Engineer: The target is a Nif11 domain-containing protein.

Target sequence: MLSKSVRAFNDRVAASVELQTKLRAVTSPIDFLALAKSEGLDLSGEDFQMMVQEAYQQWLERLDPKMREFFSRVRSTKELDDRLKVCQSSTDAIALARECGVELSEDDLQQAAMVAEAIPGFSFEKLWFRRLGSID

Starting binder sequence: SIREKLKDALIFAEIYSKSEDLDQLESYRDDALEYLNNLKKEIEKLEENREELLKEHDRYFKRVMGLFDEAIKRKSQ

In silico complex, binder last:
């Protein structure tokens, strides 16, 4: 469960175009933590881990069953997770899925990316999809 | 500023090198490495204080990566 301070920060993000813009420029959890601190949120390691886990679970729950199963399996297997992390394009992700017996399309990845962007706050899923270029 | 970003990386390492999950440790180490490498590129473009900041970066880099490497070694045993 997210702390009251984290929830208040997420509400502020939802209400502030300036903060949303700064968050879109974040490319590292280190930059996020610094931004949060400048906004009055001094996150403990435990709070940050809960925040990113909650964001992941919210994202995962909102995916269609095919995408949910794919990401859940890949993220729970170290070898596959390591390969997912180094994907540089949707083509890389589609090839990895095929090796796992899952047929993904570019549209599937765009939908998953839009689900991630719709969840307020910071998440590693947003950073990953932004790197792939799946967000238009 | 550059010095604030170096301190941010150390704070991150002090907190997240204590993760119990080896996969998380390796991922956080990669995040810190990428951050510090990008920051070094920023320092190398500076006209003033470049040498001083590169020495400071080297000190922070060694400490940050040392925290993660030590933690990973302990979890790998």
């Amino acid at each position: 469960m997210l702390s009251k301070s984290v929830r208040a920060f997420n509400d502020r993000v939802a209400a502030s175009v300036e903060l949303q813009t700064k968050l879109r420029a974040v490319t590292s959890p280190i930059d996020f933590l610094a931004l949060a601190k400048s906004e009055g949120l001094d996150l403990s390691g435990e709070d940050f881990q809960m925040m990113v886990q909650e964001a992941y679970q919210q994202w995962l729950e909102r995916l269609d069953p095919k995408m949910r199963e794919f990401f859940s399996r890949v993220r729970s297997t170290k070898e596959l997770d390591d390969r997912l992390k180094v994907c540089q394009s949707s083509t890389d992700a589609i090839a990895l899925a095929r090796e796992c017996g899952v047929e993904l399309s570019e549209d599937d990845l765009q939908q998953a990316a839009m689900v991630a962007e719709a969840i307020p706050g910071f998440s590693f899923e947003k950073l990953w999809f932004r790197r792939l270029g799946s967000i238009d | 500023s550059i010095r604030e970003k170096l301190k941010d990386a150390l704070i991150f390492a002090e907190i997240y090198s204590k993760s119990e999950d080896l996969d998380q440790l390796e991922s956080y180490r990669d995040d810190a490495l990428e951050y510090l490498n990008n920051l070094k590129k920023e320092i190398e473009k500076l006209e003033e204080n470049r040498e001083e900041l590169l020495k400071e970066h080297d000190r922070y880099f060694k400490r940050v990566m040392g925290l993660f490497d030590e933690a990973i070694k302990r979890k790998s045993q």

All structures and binding effects here are computed, not measured.

The first step is Y35->V. Binder Y35, in helix 2, rests against target S28 and I30 and hydrogen-bonds to target D31. Should the variant keep, gain or lose binding?

Analyst: It is likely to lose a great deal, and no reliable bound arrangement emerges. Valine probably lacks both the ring's reach and the hydroxyl needed for that bond.

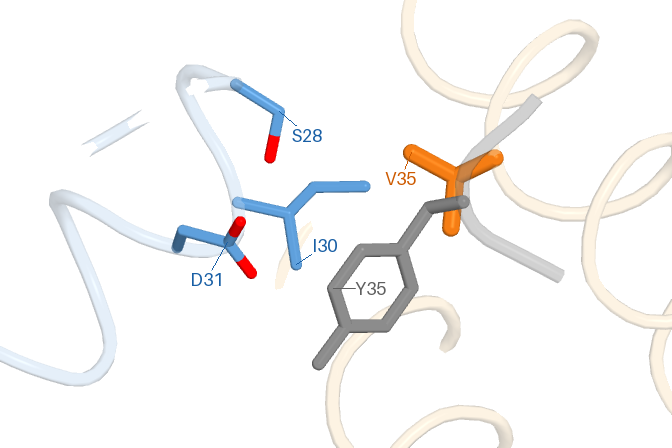
Y35->V beside target S28, I30 and D31, with the old side chain gray, the new one orange and target residues blue. These views use one predicted model apiece and draw its polar contacts as dashes; the text goes by what most predictions agree on, which may be fewer bonds.

Engineer: In helix 2, binder D31 lies against target P29, A32 grazes target I30, and Y35 meets target S28, I30 and D31. Is binding preserved, improved or reduced by D31->R/A32->E/Y35->F?

Analyst: Greatly reduced, in the prediction, with no dependable placement. Losing the tyrosine hydroxyl may matter, but its effect cannot be separated from the charge changes.

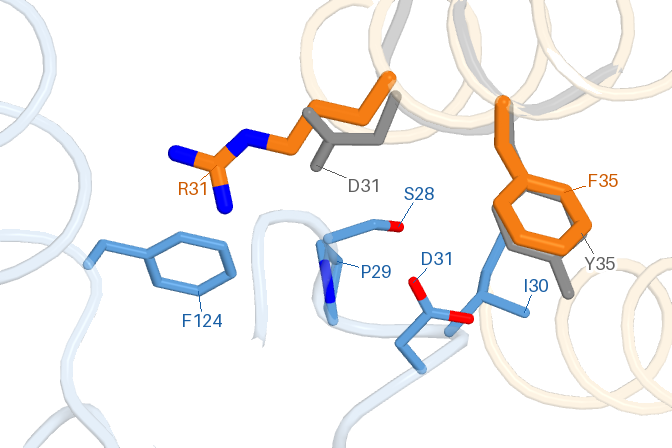
D31->R/Y35->F overlaid on the earlier pose, near target S28, P29, I30 and D31.

Engineer: Binder A9, in helix 1, brushes target I30. In helix 2, D23 forms a salt bridge with target K78, and D31 meets target P29. What is the impact of A9->K/D23->P/D31->M?

Analyst: Predicted binding strength falls sharply, and the docking is uncertain. Proline cannot keep the salt bridge, though any of these edits could be responsible.

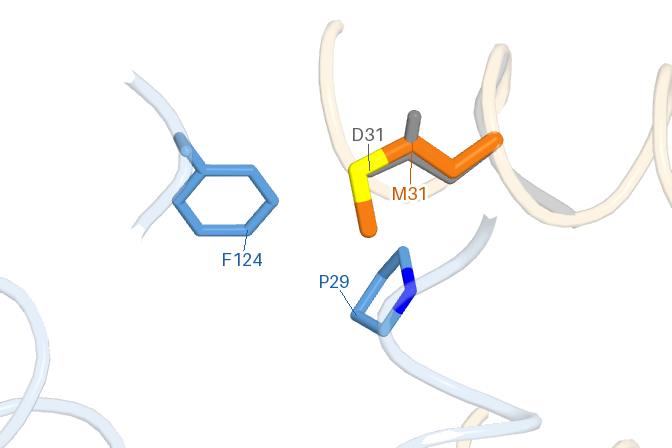
D31->M overlaid on the earlier pose, near target P29 and F124.

Engineer: Binder D8, in helix 1, skims target I30 and A34, while D23 and E26, in helix 2, pair with target K78. Would D8->I/D23->H/E26->Q strengthen the grip?

Analyst: No, the modelled grip is far weaker, without a convincing complex. Removing both acidic partners of that lysine is a plausible cause, though not an isolated one.

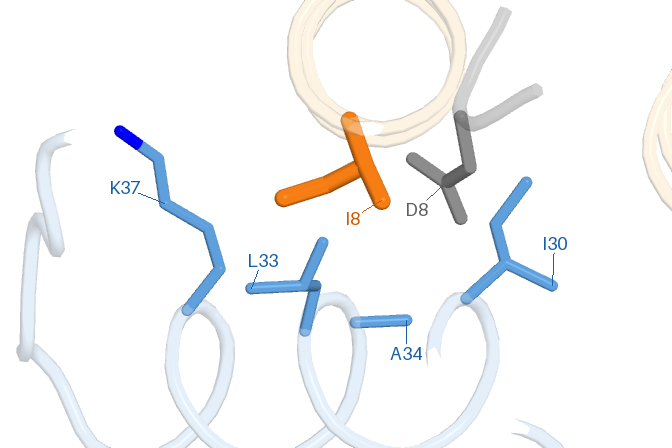
D8->I near target I30, L33, A34 and K37.

Engineer: Binder F12, in helix 1, nestles against target P29, I30 and L33. Loop residue S19 and Q24, in helix 2, graze target Q49. Is F12->R/S19->D/Q24->R expected to keep, gain or lose binding?

Analyst: It is expected to lose heavily, with no trustworthy placement. Arginine probably suits that nonpolar patch poorly, although the other edits may contribute.

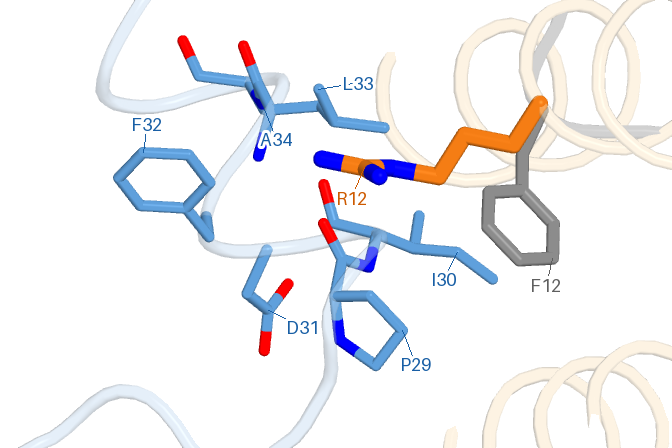
F12->R overlaid on the earlier pose, near target P29, I30 and L33.

Engineer: Binder I11, in helix 1, lightly touches target K37. Does I11->D preserve, improve or reduce binding?

Analyst: It improves predicted binding and becomes the running best. The aspartate also only grazes target K37, while binder Q24 gains a hydrogen bond to target Q49. A negative charge plausibly suits the nearby lysine even without close contact.

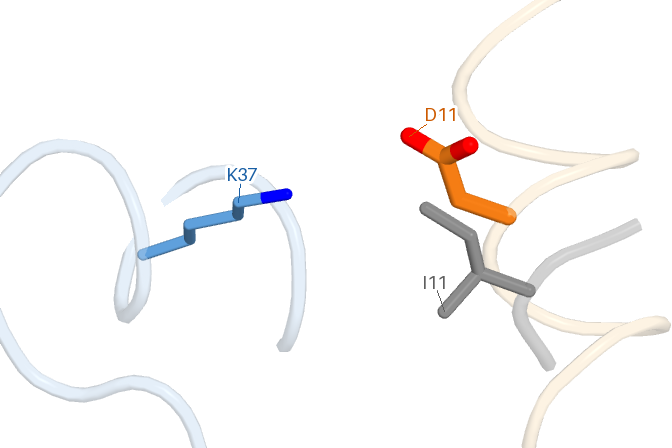
I11->D beside target K37.

Engineer: Binder Y28, in helix 2, hydrogen-bonds to target Q49. How does Y28->E affect binding strength?

Analyst: Computed strength drops steeply, leaving no clear bound position. Glutamate is probably a poor substitute for an aromatic ring near target F48.

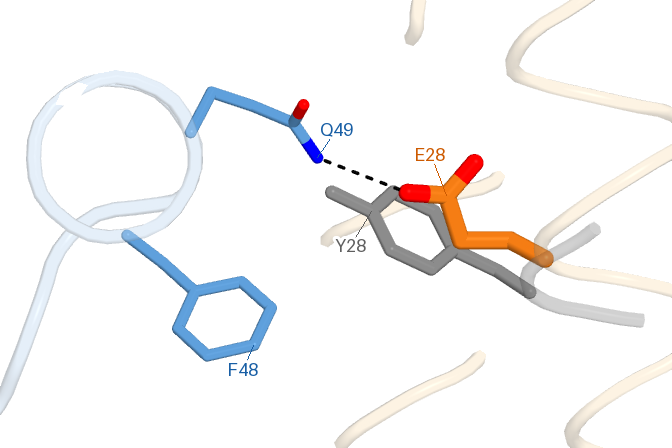
Y28->E near target F48 and Q49.

Engineer: Binder S19, in the loop, now has no consistent target contact. Would S19->L tighten the grip?

Analyst: Yes, the predicted grip strengthens, and the edit joins I11->D in the running best. Leucine brushes target Q49, and binder F12 settles against target P29 again. Added nonpolar surface may help seat the binder, though such light contact explains little.

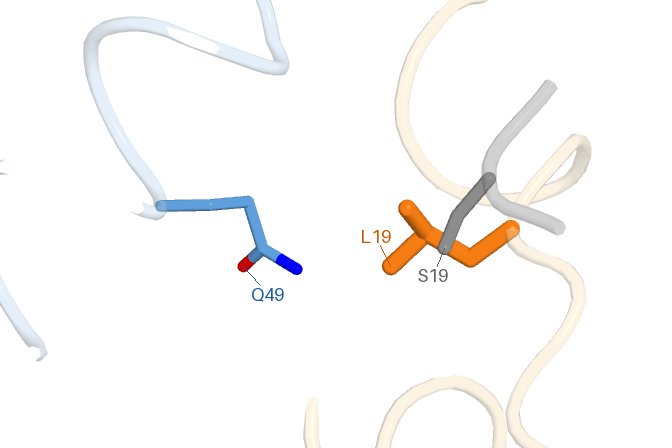
S19->L beside target Q49.

Engineer: Binder N49 sits in a loop without lasting target contact. Should N49->G keep, gain or lose binding?

Analyst: It is likely to keep about the same binding. Glycine does not engage the target either, which probably explains the indifference. The running best retains N49.

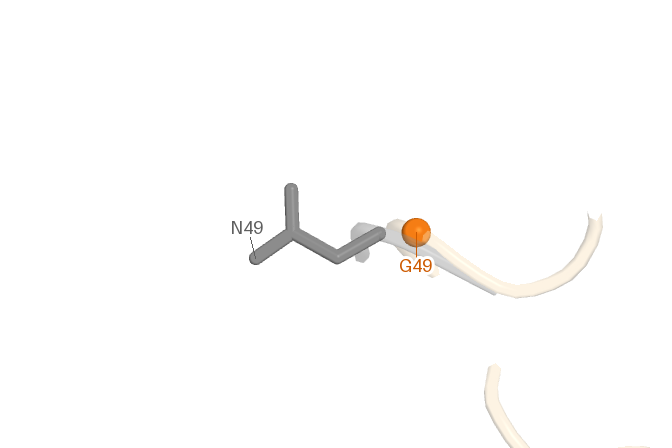
N49->G, with no target residue close enough to draw.

Engineer: Binder E34, in helix 2, just reaches target R131. Is binding preserved, improved or reduced after E34->Y?

Analyst: Predicted binding is much reduced, and no placement is reliable. Attraction between glutamate and arginine may matter, but this faint contact hardly explains so large a loss.

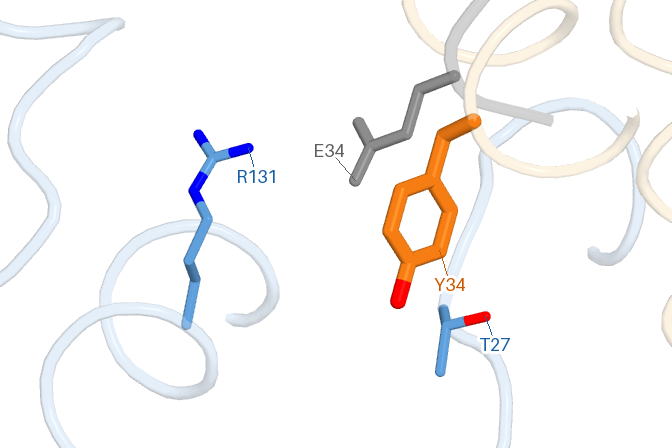
E34->Y overlaid on the earlier pose, near target T27 and R131.

Engineer: Binder Y28 now presses against target F48, Q49 and F124, keeping its hydrogen bond. Binder D8 skims target I30 and A34, and E34 grazes target R131. What does D8->M/Y28->L/E34->D do?

Analyst: Modelled binding strength decreases greatly. Methionine sits closer against target I30 and A34, but leucine only brushes target F48 and F124, and aspartate makes no stable contact. Binder Y35 also loses its packing with target S28. Removing the ring at 28 is a likely contributor, given the glutamate result there.

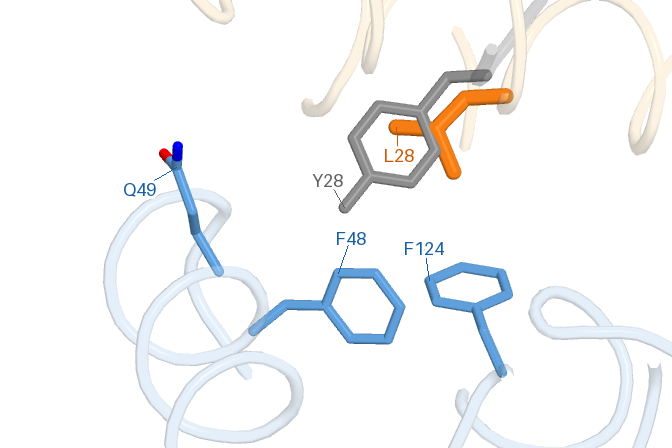
Y28->L near target F48, Q49 and F124.

Engineer: Binder D11 has no persistent target contact in the running best. Would D11->L strengthen the grip?

Analyst: No, the expected grip is far weaker. Leucine grazes target K37, as isoleucine does in the starting design. Both fare worse than aspartate, suggesting that charge matters more here than nonpolar contact.

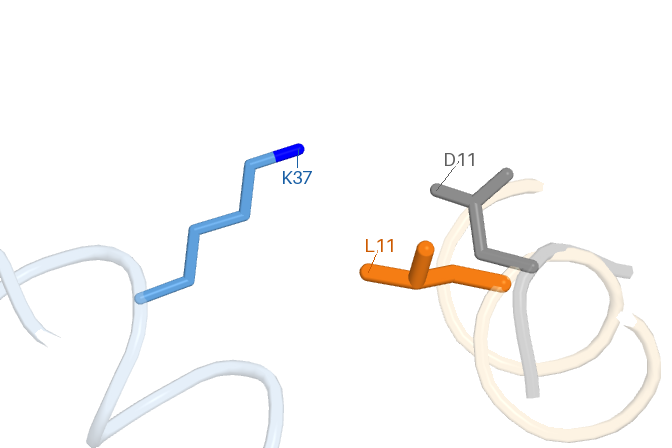
D11->L beside target K37.

Engineer: In helix 1, binder A9 brushes target I30 and I15 brushes target G45. Binder E26 forms a salt bridge with target K78. Should A9->F/I15->T/E26->W keep, gain or lose binding?

Analyst: A large loss is predicted, with no credible docking. Crowding at position 9 or the missing salt bridge could contribute, but the edits cannot be disentangled.

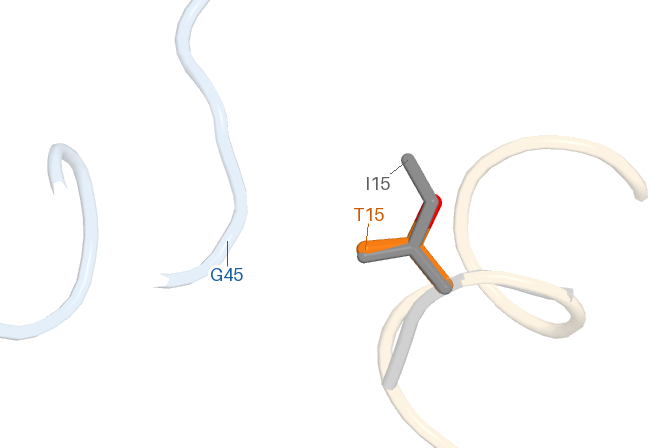
I15->T overlaid on the earlier pose, near target G45.

Engineer: Binder L19, in the loop, lightly touches target Q49. Does L19->H preserve, improve or reduce binding?

Analyst: It reduces computed binding. Histidine lies more firmly against target Q49, but binder Q24 loses its hydrogen bond to that residue. The polar ring may disturb its neighbours in a way leucine does not.

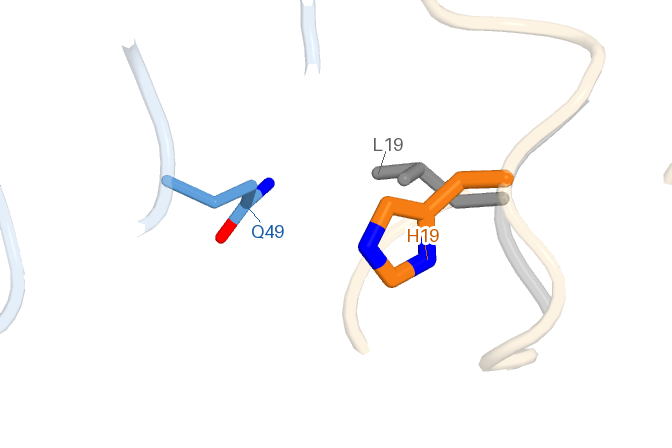
L19->H beside target Q49.

Engineer: Binder Y28 still contacts target F48, Q49 and F124, with a hydrogen bond to Q49. What is the impact of Y28->I?

Analyst: Predicted strength decreases sharply. Isoleucine only skims those residues. Binder Y16 gains contact with target S44 and a hydrogen bond to the backbone of target L43, and binder L19 meets target G45, yet these do not compensate. Every replacement tried at 28 lacks tyrosine's ring and hydroxyl, so that combination appears important.

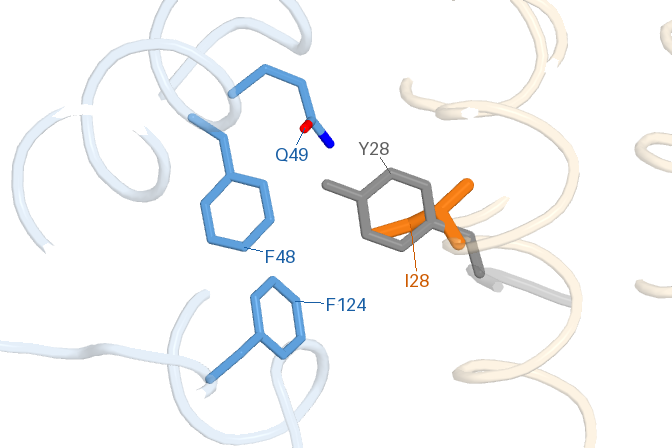
Y28->I near target F48, Q49 and F124.

Engineer: Binder Y16, in helix 1, rests on target L33, G45 and F48. Would Y16->W strengthen the grip?

Analyst: No, the modelled grip weakens. Tryptophan keeps target G45 and F48 but trades L33 for Q49. Its larger ring may fit this surface less comfortably.

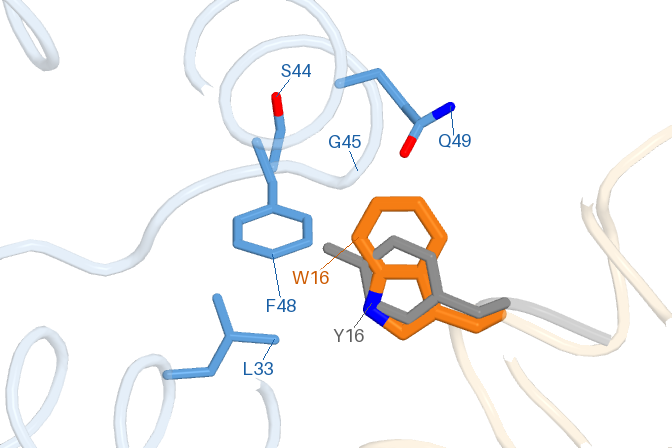
Y16->W near target L33, G45, F48 and Q49.

Engineer: Binder Y16 meets target L33, G45 and F48, Q24 hydrogen-bonds to target Q49, and R59, in helix 3, has no regular target contact. Should Y16->M/Q24->F/R59->E keep, gain or lose binding?

Analyst: It is predicted to gain, becoming the running best. Methionine keeps target G45 and F48, and phenylalanine lies against target Q49. Binder D8, I15 and L19 gain packing with target A34, S44 and G45 respectively, while binder E26 loses its salt bridge to target K78. Flexible methionine and the new ring may let the surfaces settle closer, but no single edit can take the credit.

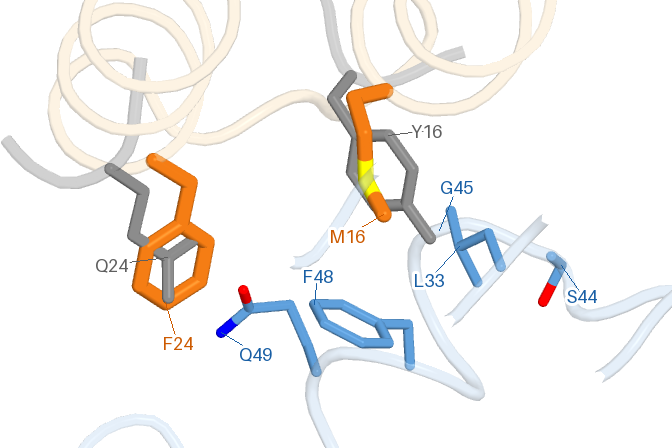
Y16->M/Q24->F near target L33, S44, G45, F48 and Q49.

Engineer: Which design is best overall?

Analyst: The one carrying I11->D/Y16->M/S19->L/Q24->F/R59->E. It is predicted to bind far better than the starting design, with a confidently modelled interface.

Final sequence: SIREKLKDALDFAEIMSKLEDLDFLESYRDDALEYLNNLKKEIEKLEENREELLKEHDEYFKRVMGLFDEAIKRKSQ

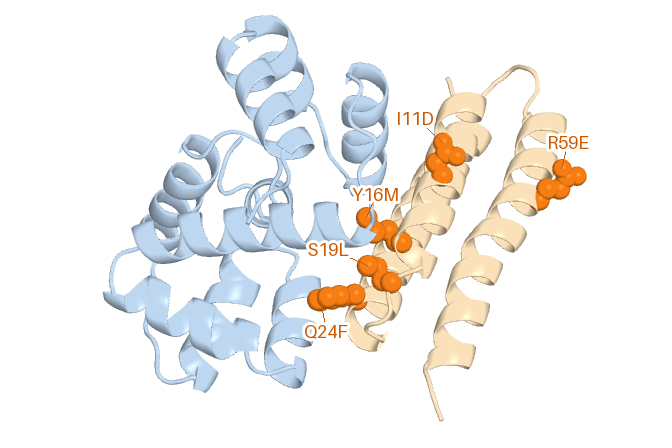
The final complex, with the target pale blue, the binder pale orange and side chains that differ from the start as orange spheres.

Engineer: What does this target want from a binder?

Analyst: The predictions favor aromatic anchors. Binder F12 covers target P29, I30 and L33. Binder Y28 lies against target F48 and F124 and hydrogen-bonds to target Q49, while binder Y35 rests on target S28 and I30 and hydrogen-bonds to target D31. Single edits support both tyrosines, whereas F12 is replaced only alongside other residues.

Around these anchors, the predictions favor aspartate at binder position 11, which forms a salt bridge with target K37 in the final design. They also favor glutamate at 34, near target R131, and leucine at 19, which ends up against target G45 and E46. Binder M16, F24 and E59 are supported only as a set.

They argue against replacing either anchor tyrosine with a smaller aliphatic residue, and against glutamate at 28, leucine or isoleucine at 11, tryptophan at 16, histidine at 19 and tyrosine at 34. In these variants, extra contacts elsewhere do not make up for a lost anchor.